Scientist: The target is a protein-tyrosine-phosphatase from Listeria: MIHVLFVCLGNICRSPMAEGLFKKAVADSGLENKIQVDSAATGTWNLGNAPHEGTQRVLAKHGIDFSEMRARKITQADFTENDYVIGMDAENMADLESFDQGEATVKSLMSFVPDKQEASVPDPYYTGNFDETERLVSEGCHYLLETIKKDYQL

The starting design is a 79-residue minibinder: NRPVEHLAKNNPVFRKIAMRMYNERQAQQGIEPQEFSEEEQEEKITKLYESLSPEQQEDFMRIARIARRYQEEEQRRQQ

The two are predicted to dock like this:
């Protein structure tokens, strides 16, 4: 079983969106019995909260169930339990450096996208633009899945 | 005297984000959103901050820094 963890500051906007959209991409590829997906926060502000209303709208548009999603704090155990730990921006990546990363692949989501490796996923909590974030997350998730399929010969 | 009270009074971007955070907590408690004057918003933001644990206060101020960075980036694009 391949484990993928998406991470952002609050775990209510970007990382739950990525979790849901990636789960759908995995299921659409027939790989839901090989790839498990989760998300977590680097901060503490939103712990216990459901996804942001804007993220809920995106997930509902795609028929994705978010009813059990709750913000949780990343822990050291997440780096031993996950094969991929994926941040959304440079601040997430800096926060992740405080952990012993072990054998996990720790990279930003956009690093998987050709010609956008230095881009960040914008935080719609501040921009208000959930459609732009969705577009980038979907693109990143596509290339992340392609990378995983190649790495594991799926 | 209080950095949060000063920011809530003098930084419209900070006040907007902090009021969103306030309203989100109220909604979790089943309380309907209300419209507030700017002075009332300052008071609600200050009281919210004072009710937070030290860890939550630290994250609140990190959110303020991020909000200011996004505002500064937007102003540069408009110049």
């Amino acid at each position: 079983m391949i484990h993928v963890l998406f991470v952002c500051l609050g775990n209510i906007c970007r990382s739950p969106m990525a979790e849901g959209l990636f789960k759908k991409a995995v299921a659409d590829s027939g790989l839901e019995n090989k790839i498990q997906v989760d998300s977590a926060a680097t901060g503490t502000w939103n712990l216990g909260n459901a996804p942001h209303e804007g993220t809920q709208r995106v997930l509902a548009k795609h028929g994705i169930d978010f009813s059990e999603m709750r913000a949780r704090k990343i822990t050291q155990a997440d780096f031993t339990e996950n094969d991929y730990v994926i941040g959304m921006d440079a601040e997430n990546m800096a926060d992740l450096e405080s952990f012993d990363q072990g054998e996990a692949t720790v990279k930003s989501l956009m690093s998987f996208v050709p010609d956008k490796q230095e881009a960040s996923v914008p935080d719609p909590y501040y921009t208000g633009n959930f459609d732009e974030t969705e577009r980038l997350v979907s693109e990143g998730c596509h290339y992340l899945l392609e990378t995983i399929k190649k790495d594991y010969q799926l | 005297n209080r950095p949060v009270e000063h920011l809530a009074k003098n930084n419209p971007v900070f006040r907007k984000i902090a009021m969103r955070m306030y309203n989100e907590r109220q909604a979790q408690q089943g309380i309907e959103p209300q419209e507030f004057s700017e002075e009332e918003q300052e008071e609600k933001i200050t009281k919210l901050y004072e009710s937070l644990s030290p860890e939550q206060q630290e994250d609140f101020m990190r959110i303020a820094r991020i909000a200011r960075r996004y505002q500064e980036e937007e102003q540069r694009r408009q110049q």

Where do they meet?

Colleague: Mostly along binder helices 2 and 4. These gather around the target's loop residue W45 and its helical Y125 and Y126, with polar links to target residues including T44, E91, D95 and D123. Every structure and outcome here is a computed prediction, unconfirmed by experiment. Each trial mutates the incumbent, the best binder so far, and is compared with it.

Scientist: What does R25L do? That helix 2 arginine rests against target W45.

Colleague: It ranks about the same, so the incumbent stays. Leucine also touches W45, which suggests this contact needs only a hydrocarbon surface, with little help from the charge.

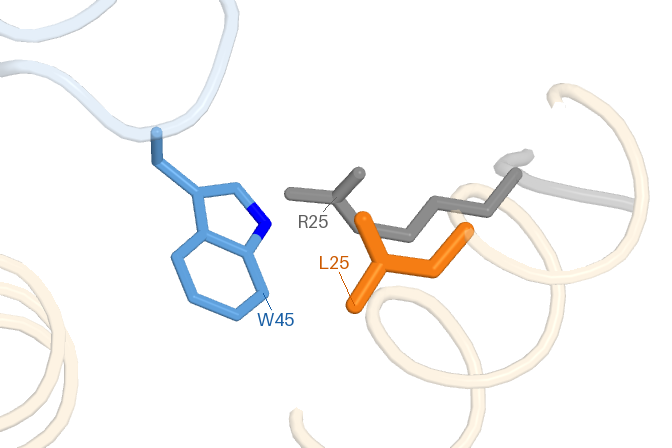
R25L beside target W45, with the old side chain gray, the new one orange and target residues blue. Dashes in these pictures mark polar contacts in a single prediction; a bond that most other predictions lack is treated as absent in the text.

Scientist: And E24P+R62V+I66E? Binder E24 touches target Y125, R62 touches target L9 and forms a salt bridge with D95, and I66 lies against target E91 and Y126.

Colleague: The variant ranks lower and has no reliable placement on the target. Proline may disturb helix 2, valine cannot form the salt bridge, and glutamate may repel E91, but their effects can't be separated.

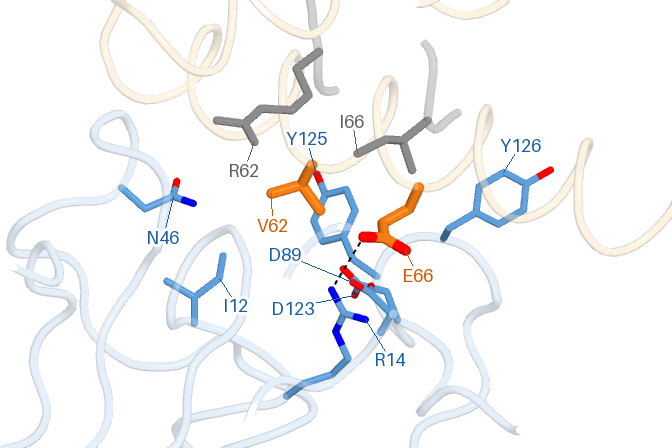
I66E and R62V, with target residues including R14, D89, D123 and Y126.

Scientist: In helix 4, Y70 hydrogen-bonds to the backbone of target D123 and leans on Y126 and T127. What about Y70M?

Colleague: That is expected to reduce affinity. The new contacts are uncertain, but methionine has neither ring nor hydroxyl, so it probably cannot combine packing and hydrogen bonding as tyrosine does.

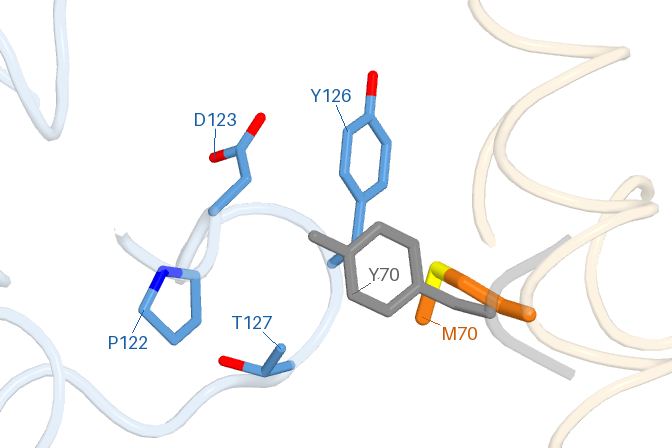
Y70M with target P122, D123, Y126 and T127.

Scientist: How does N1Q fare, at a terminal residue with no steady target contact?

Colleague: It ranks level with the incumbent and isn't kept. Glutamine finds no lasting contact either.

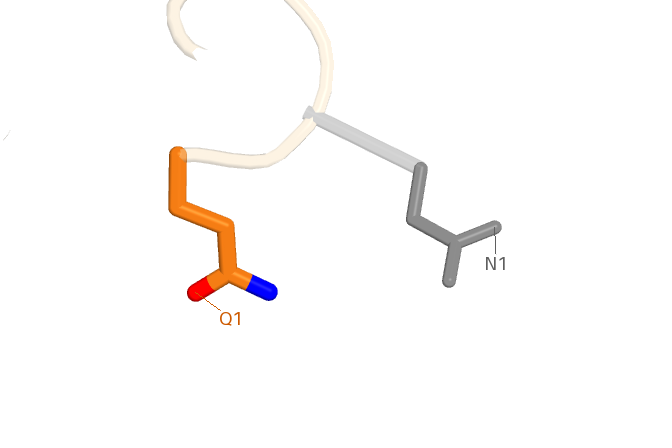
N1Q, with the old binder laid onto the new pose and no target residue close enough to draw.

Scientist: F60V changes a helix 4 ring that sits against target W45. What follows?

Colleague: The design ranks worse, and its binding arrangement is unclear. Valine is likely too short to cover the tryptophan, and its branching near the backbone suits helices poorly.

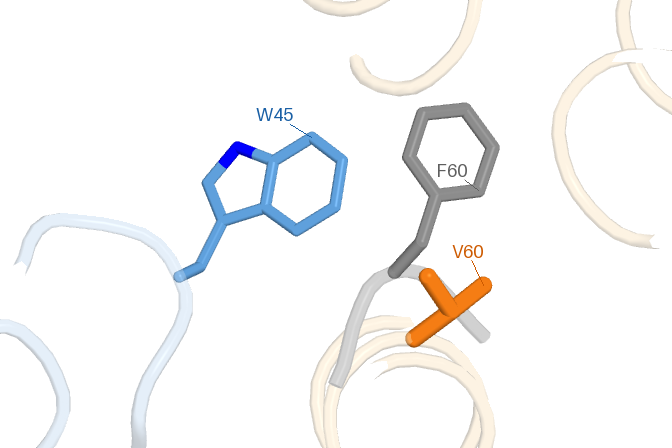
F60V with target W45.

Scientist: Take R25L+R62P+R69H. On the target, the first arginine touches W45, the second meets L9 and D95, and the third forms a salt bridge with E91.

Colleague: Together they rank lower, with no dependable pose. R25L alone is neutral, so suspicion falls on the other two, which remove both salt-bridging arginines and put a proline inside helix 4.

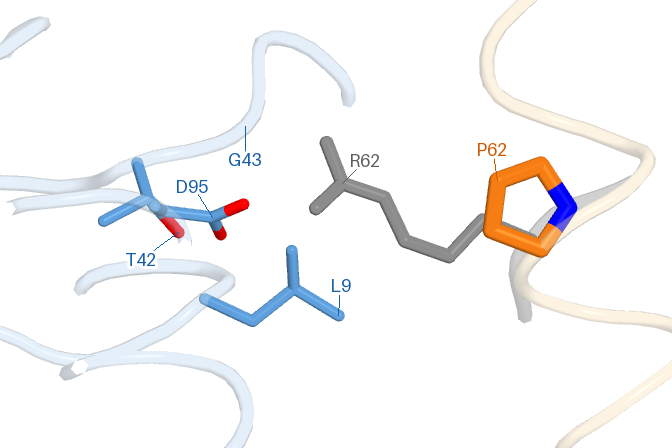
R62P laid onto the earlier design's pose, with target L9, T42, G43 and D95.

Scientist: What of I17L? This helix 2 isoleucine has no consistent contact with the target.

Colleague: It ranks worse, and the model cannot place the binder confidently. The contacts don't explain why.

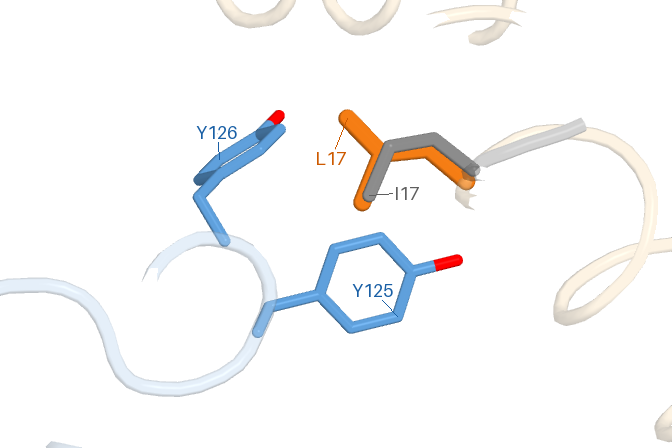
I17L laid onto the earlier design's pose, with target Y125 and Y126.

Scientist: And I63V+I66F+R69N, all in helix 4? I63 touches target W45 and Y126, I66 touches target E91 and Y126, and R69 pairs with that same E91.

Colleague: This set is expected to reduce affinity and leaves the pose unresolved. Valine might leave a gap, phenylalanine might crowd its neighbors, and asparagine lacks the charge for a salt bridge. Any of these could contribute.

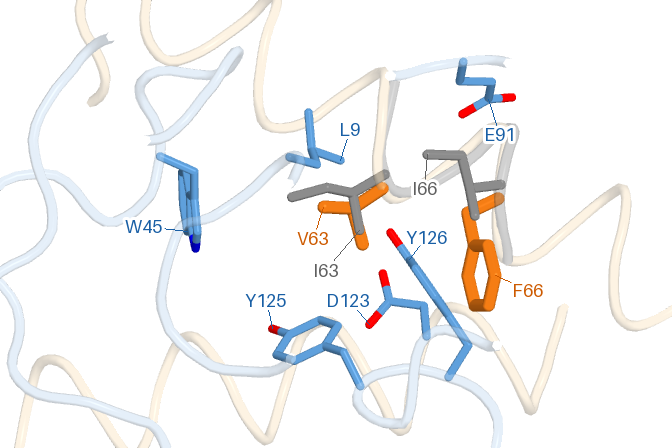
I66F and I63V laid onto the earlier design's pose, with target residues including W45, E91 and Y126.

Scientist: How about E24H+R69H+Y70F? The glutamate meets target Y125, the arginine E91, and the tyrosine D123, Y126 and T127.

Colleague: It ranks lower, so the starting design remains the incumbent. No trustworthy contacts emerge. Losing the tyrosine hydroxyl or the arginine's charge may matter, as may the change at position 24.

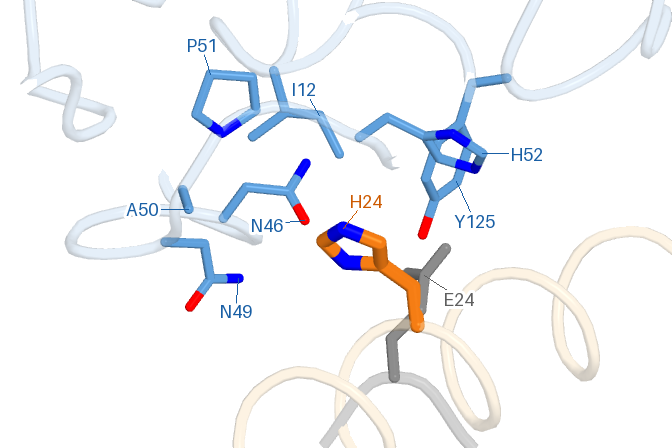
E24H with target residues including N49, H52 and Y125.

Scientist: Binder Q56, in helix 4, only grazes target T44. What does Q56L do?

Colleague: It is expected to enhance affinity, and this design becomes the incumbent. Leucine settles against both T44 and W45, while binder Y70 adds packing against target D123. A nonpolar side chain probably extends the hydrophobic cover around the tryptophan.

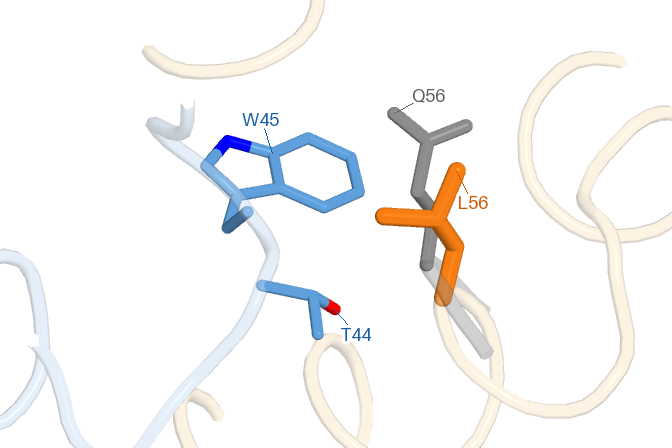
Q56L with target T44 and W45.

Scientist: On that background, what about R25L+I63V+Y70W? R25 and I63 touch target W45, I63 also meets Y126, and binder Y70 engages target D123, Y126 and T127.

Colleague: The combination ranks far worse, without a credible pose. Given the earlier neutral R25L, the likelier causes are a smaller side chain at 63, a bulkier ring lacking the hydroxyl at 70, or both.

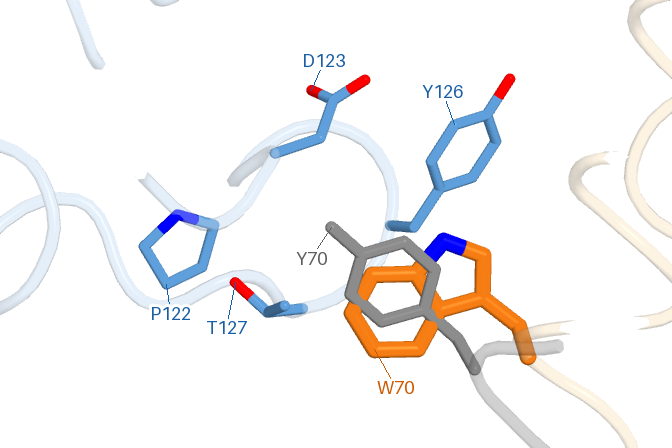
Y70W with target P122, D123, Y126 and T127.

Scientist: D59 in helix 4 lies against target G43 and T44, hydrogen-bonding to the threonine's backbone and side chain. What happens with D59Y?

Colleague: It ranks lower. Tyrosine touches target L9 and G43 but makes neither hydrogen bond. Binder I17 gains contact with target Y125, yet binder E24 loses a hydrogen bond to it, and binder R62 and I63 lose touch with target L9 and W45, respectively. The large ring seems to remove a polar anchor and shift the interface.

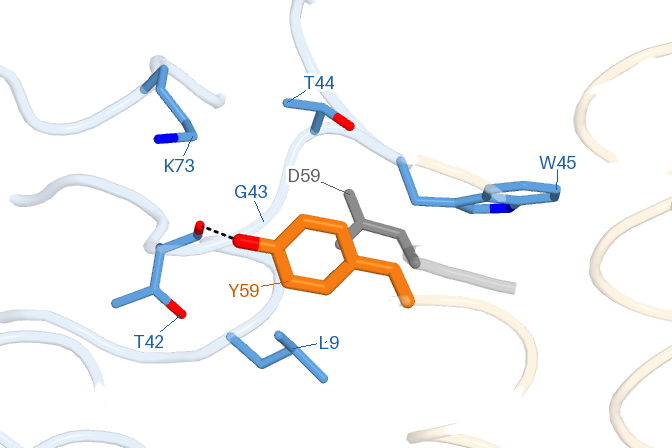
D59Y with target residues including L9, G43, T44 and W45.

Scientist: And R20F+L48F+I63V? In the incumbent, R20 rests on target Y125 and hydrogen-bonds to its backbone, L48 in helix 3 brushes target W45, and I63 contacts W45 and Y126.

Colleague: That ranks worse, with the placement in doubt. Phenylalanine cannot supply arginine's side-chain hydrogen bond. I63V again appears in a lower-ranking set, but its own effect isn't isolated.

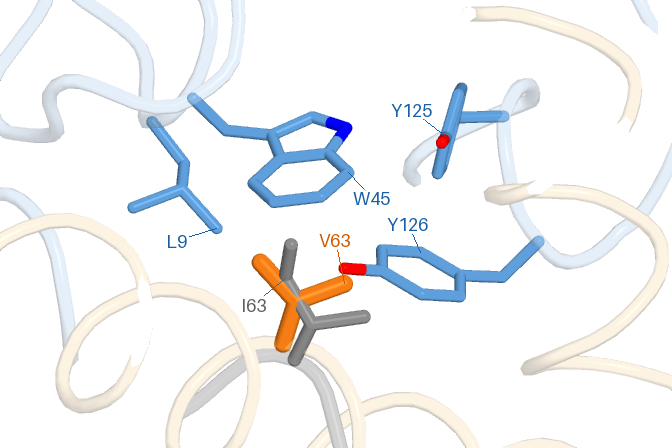
I63V with target L9, W45, Y125 and Y126.

Scientist: What about M21V, where the helix 2 methionine lies against target W45?

Colleague: The mutation is expected to reduce affinity. The resulting geometry is uncertain, but valine probably lacks the reach and flexibility to meet the tryptophan.

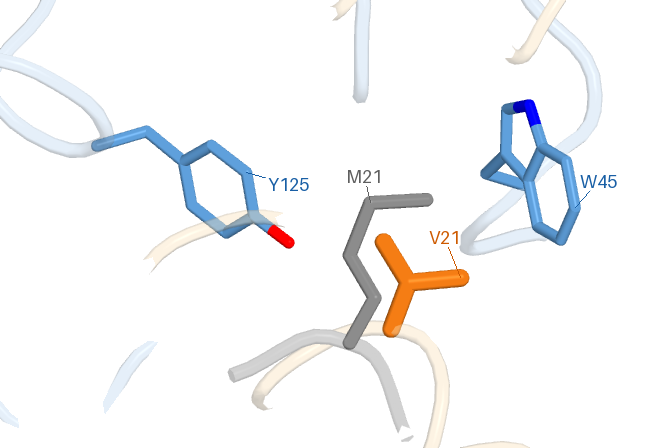
M21V with target W45 and Y125.

Scientist: In the incumbent, I17 touches target Y126. How does I17Q fare?

Colleague: It ranks far higher and is carried forward with Q56L. Glutamine hydrogen-bonds to target Y125. Binder I63 also gains a backbone hydrogen bond with target Y126, while binder Q28 loses its bond to target N49. Since leucine at 17 ranks lower in the starting design, the benefit plausibly comes from giving the tyrosine a polar partner.

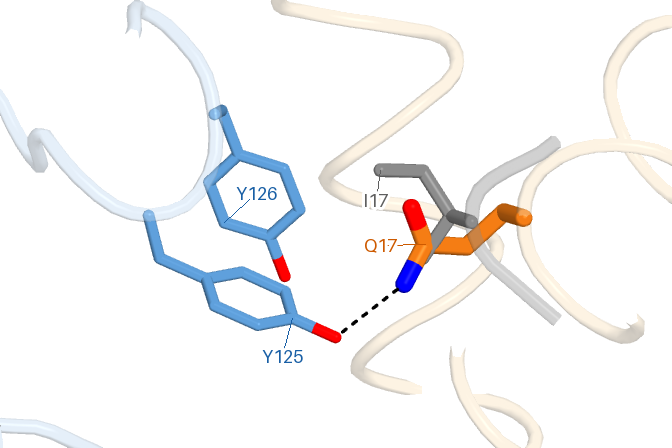
I17Q with target Y125 and Y126.

Scientist: P3L+H6A+T46V alters two residues in helix 1 and one in helix 3, none in steady contact with the target. Does it matter?

Colleague: The ranking is essentially unchanged, and the incumbent stays. The replacements don't engage the target either.

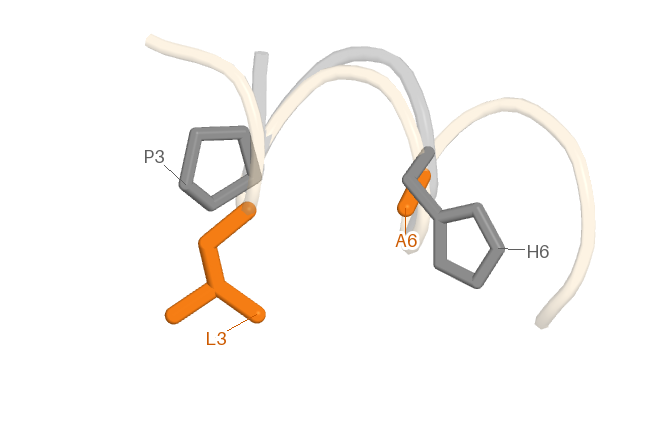
P3L and H6A, with no target residue near enough to draw.

Scientist: And H6A alone, at that same position off the interface?

Colleague: It too ranks about the same and isn't kept. Alanine makes no stable contact, so the interface appears indifferent to this swap.

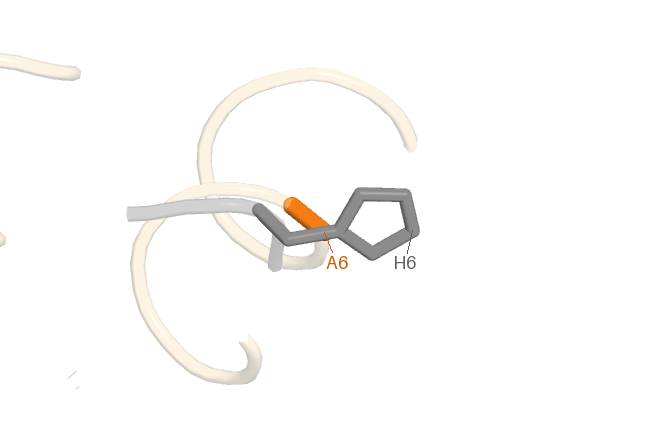
H6A, with no target residue near enough to draw.

Scientist: What does N23D+I63M+Q71H do? N23 in helix 2 and Q71 in helix 4 lack steady target contacts, while I63 touches target W45 and has the backbone hydrogen bond with Y126.

Colleague: It ranks better, and all three mutations enter the incumbent. Methionine keeps those contacts and also reaches target Y125, while binder E24 gains a hydrogen bond to target W45. Binder D23 and H71 have no persistent target partner. A longer, flexible chain at 63 may fit better among the aromatic rings, though the trial cannot credit it alone.

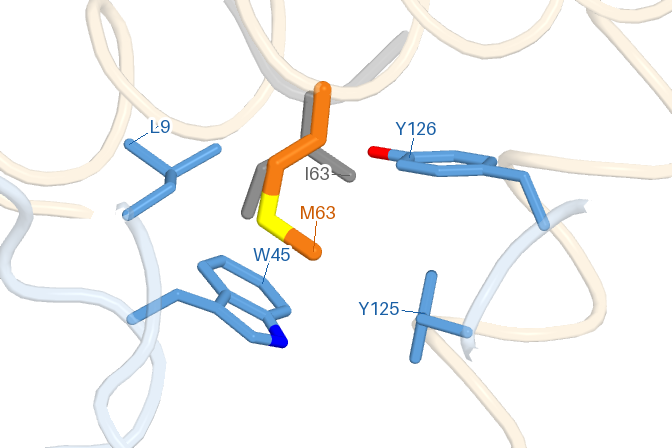
I63M with target L9, W45, Y125 and Y126.

Scientist: How about Q17L+R25M+D59T? Q17 hydrogen-bonds to target Y125, R25 touches target W45, and D59 hydrogen-bonds to target T44.

Colleague: This variant ranks far lower and cannot be positioned reliably. Leucine cannot make glutamine's hydrogen bond, and threonine may not reproduce aspartate's. That fits the earlier single mutations at 17 and 59, although the share of each change is unknown.

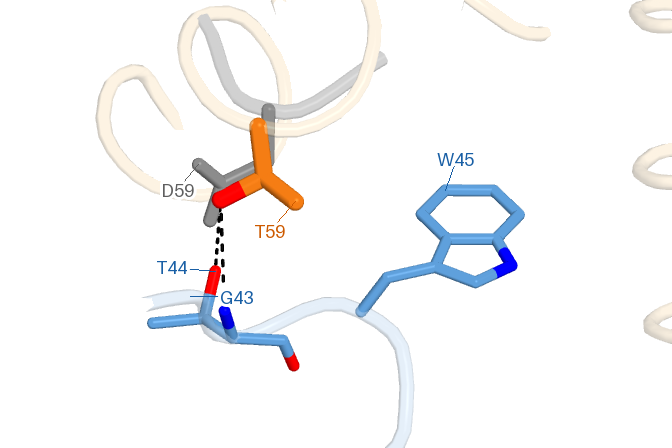
D59T with target G43, T44 and W45.

Scientist: Which design ranks best overall?

Colleague: The one carrying I17Q+N23D+Q56L+I63M+Q71H. It ranks far higher than the start, and its interface is predicted with confidence: NRPVEHLAKNNPVFRKQAMRMYDERQAQQGIEPQEFSEEEQEEKITKLYESLSPELQEDFMRMARIARRYHEEEQRRQQ

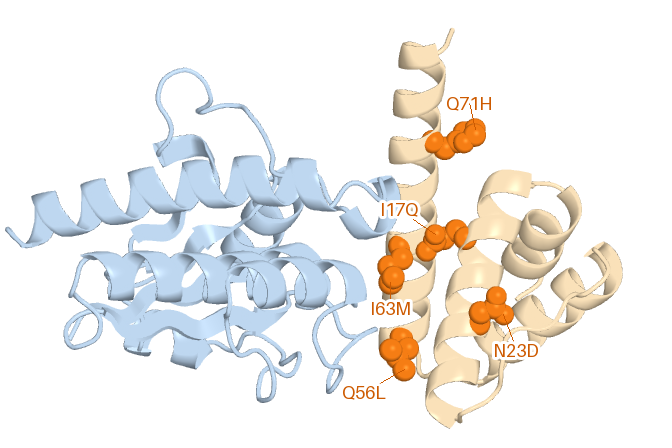
The final complex, with the target pale blue, the binder pale orange and side chains that differ from the start as orange spheres.

Scientist: So what does this target want from a binder?

Colleague: The predictions favor a largely nonpolar pocket around target W45, built from binder M21, L52, L56, F60 and M63, with arginine or leucine tolerated at 25. Target Y125 and Y126 appear to want both packing and hydrogen bonds, supplied by polar binder Q17, R20 and E24 alongside nonpolar M63, I66 and A67. Around these, the predictions favor an aspartate at 59 for target T44, a tyrosine at 70 for the backbone of target D123, and arginines at 62 and 69 for target D95 and E91, though those arginines are only ever changed in combinations.

They disfavor shortening binder 21 or 60 to valine, and placing leucine at 17, tyrosine at 59 or methionine at 70. Prolines in the contact helices and valine at 63 also look unpromising, on evidence from combined mutations only. Trials confined to positions 1, 3, 6 and 46, off the interface, leave predicted affinity about where it is.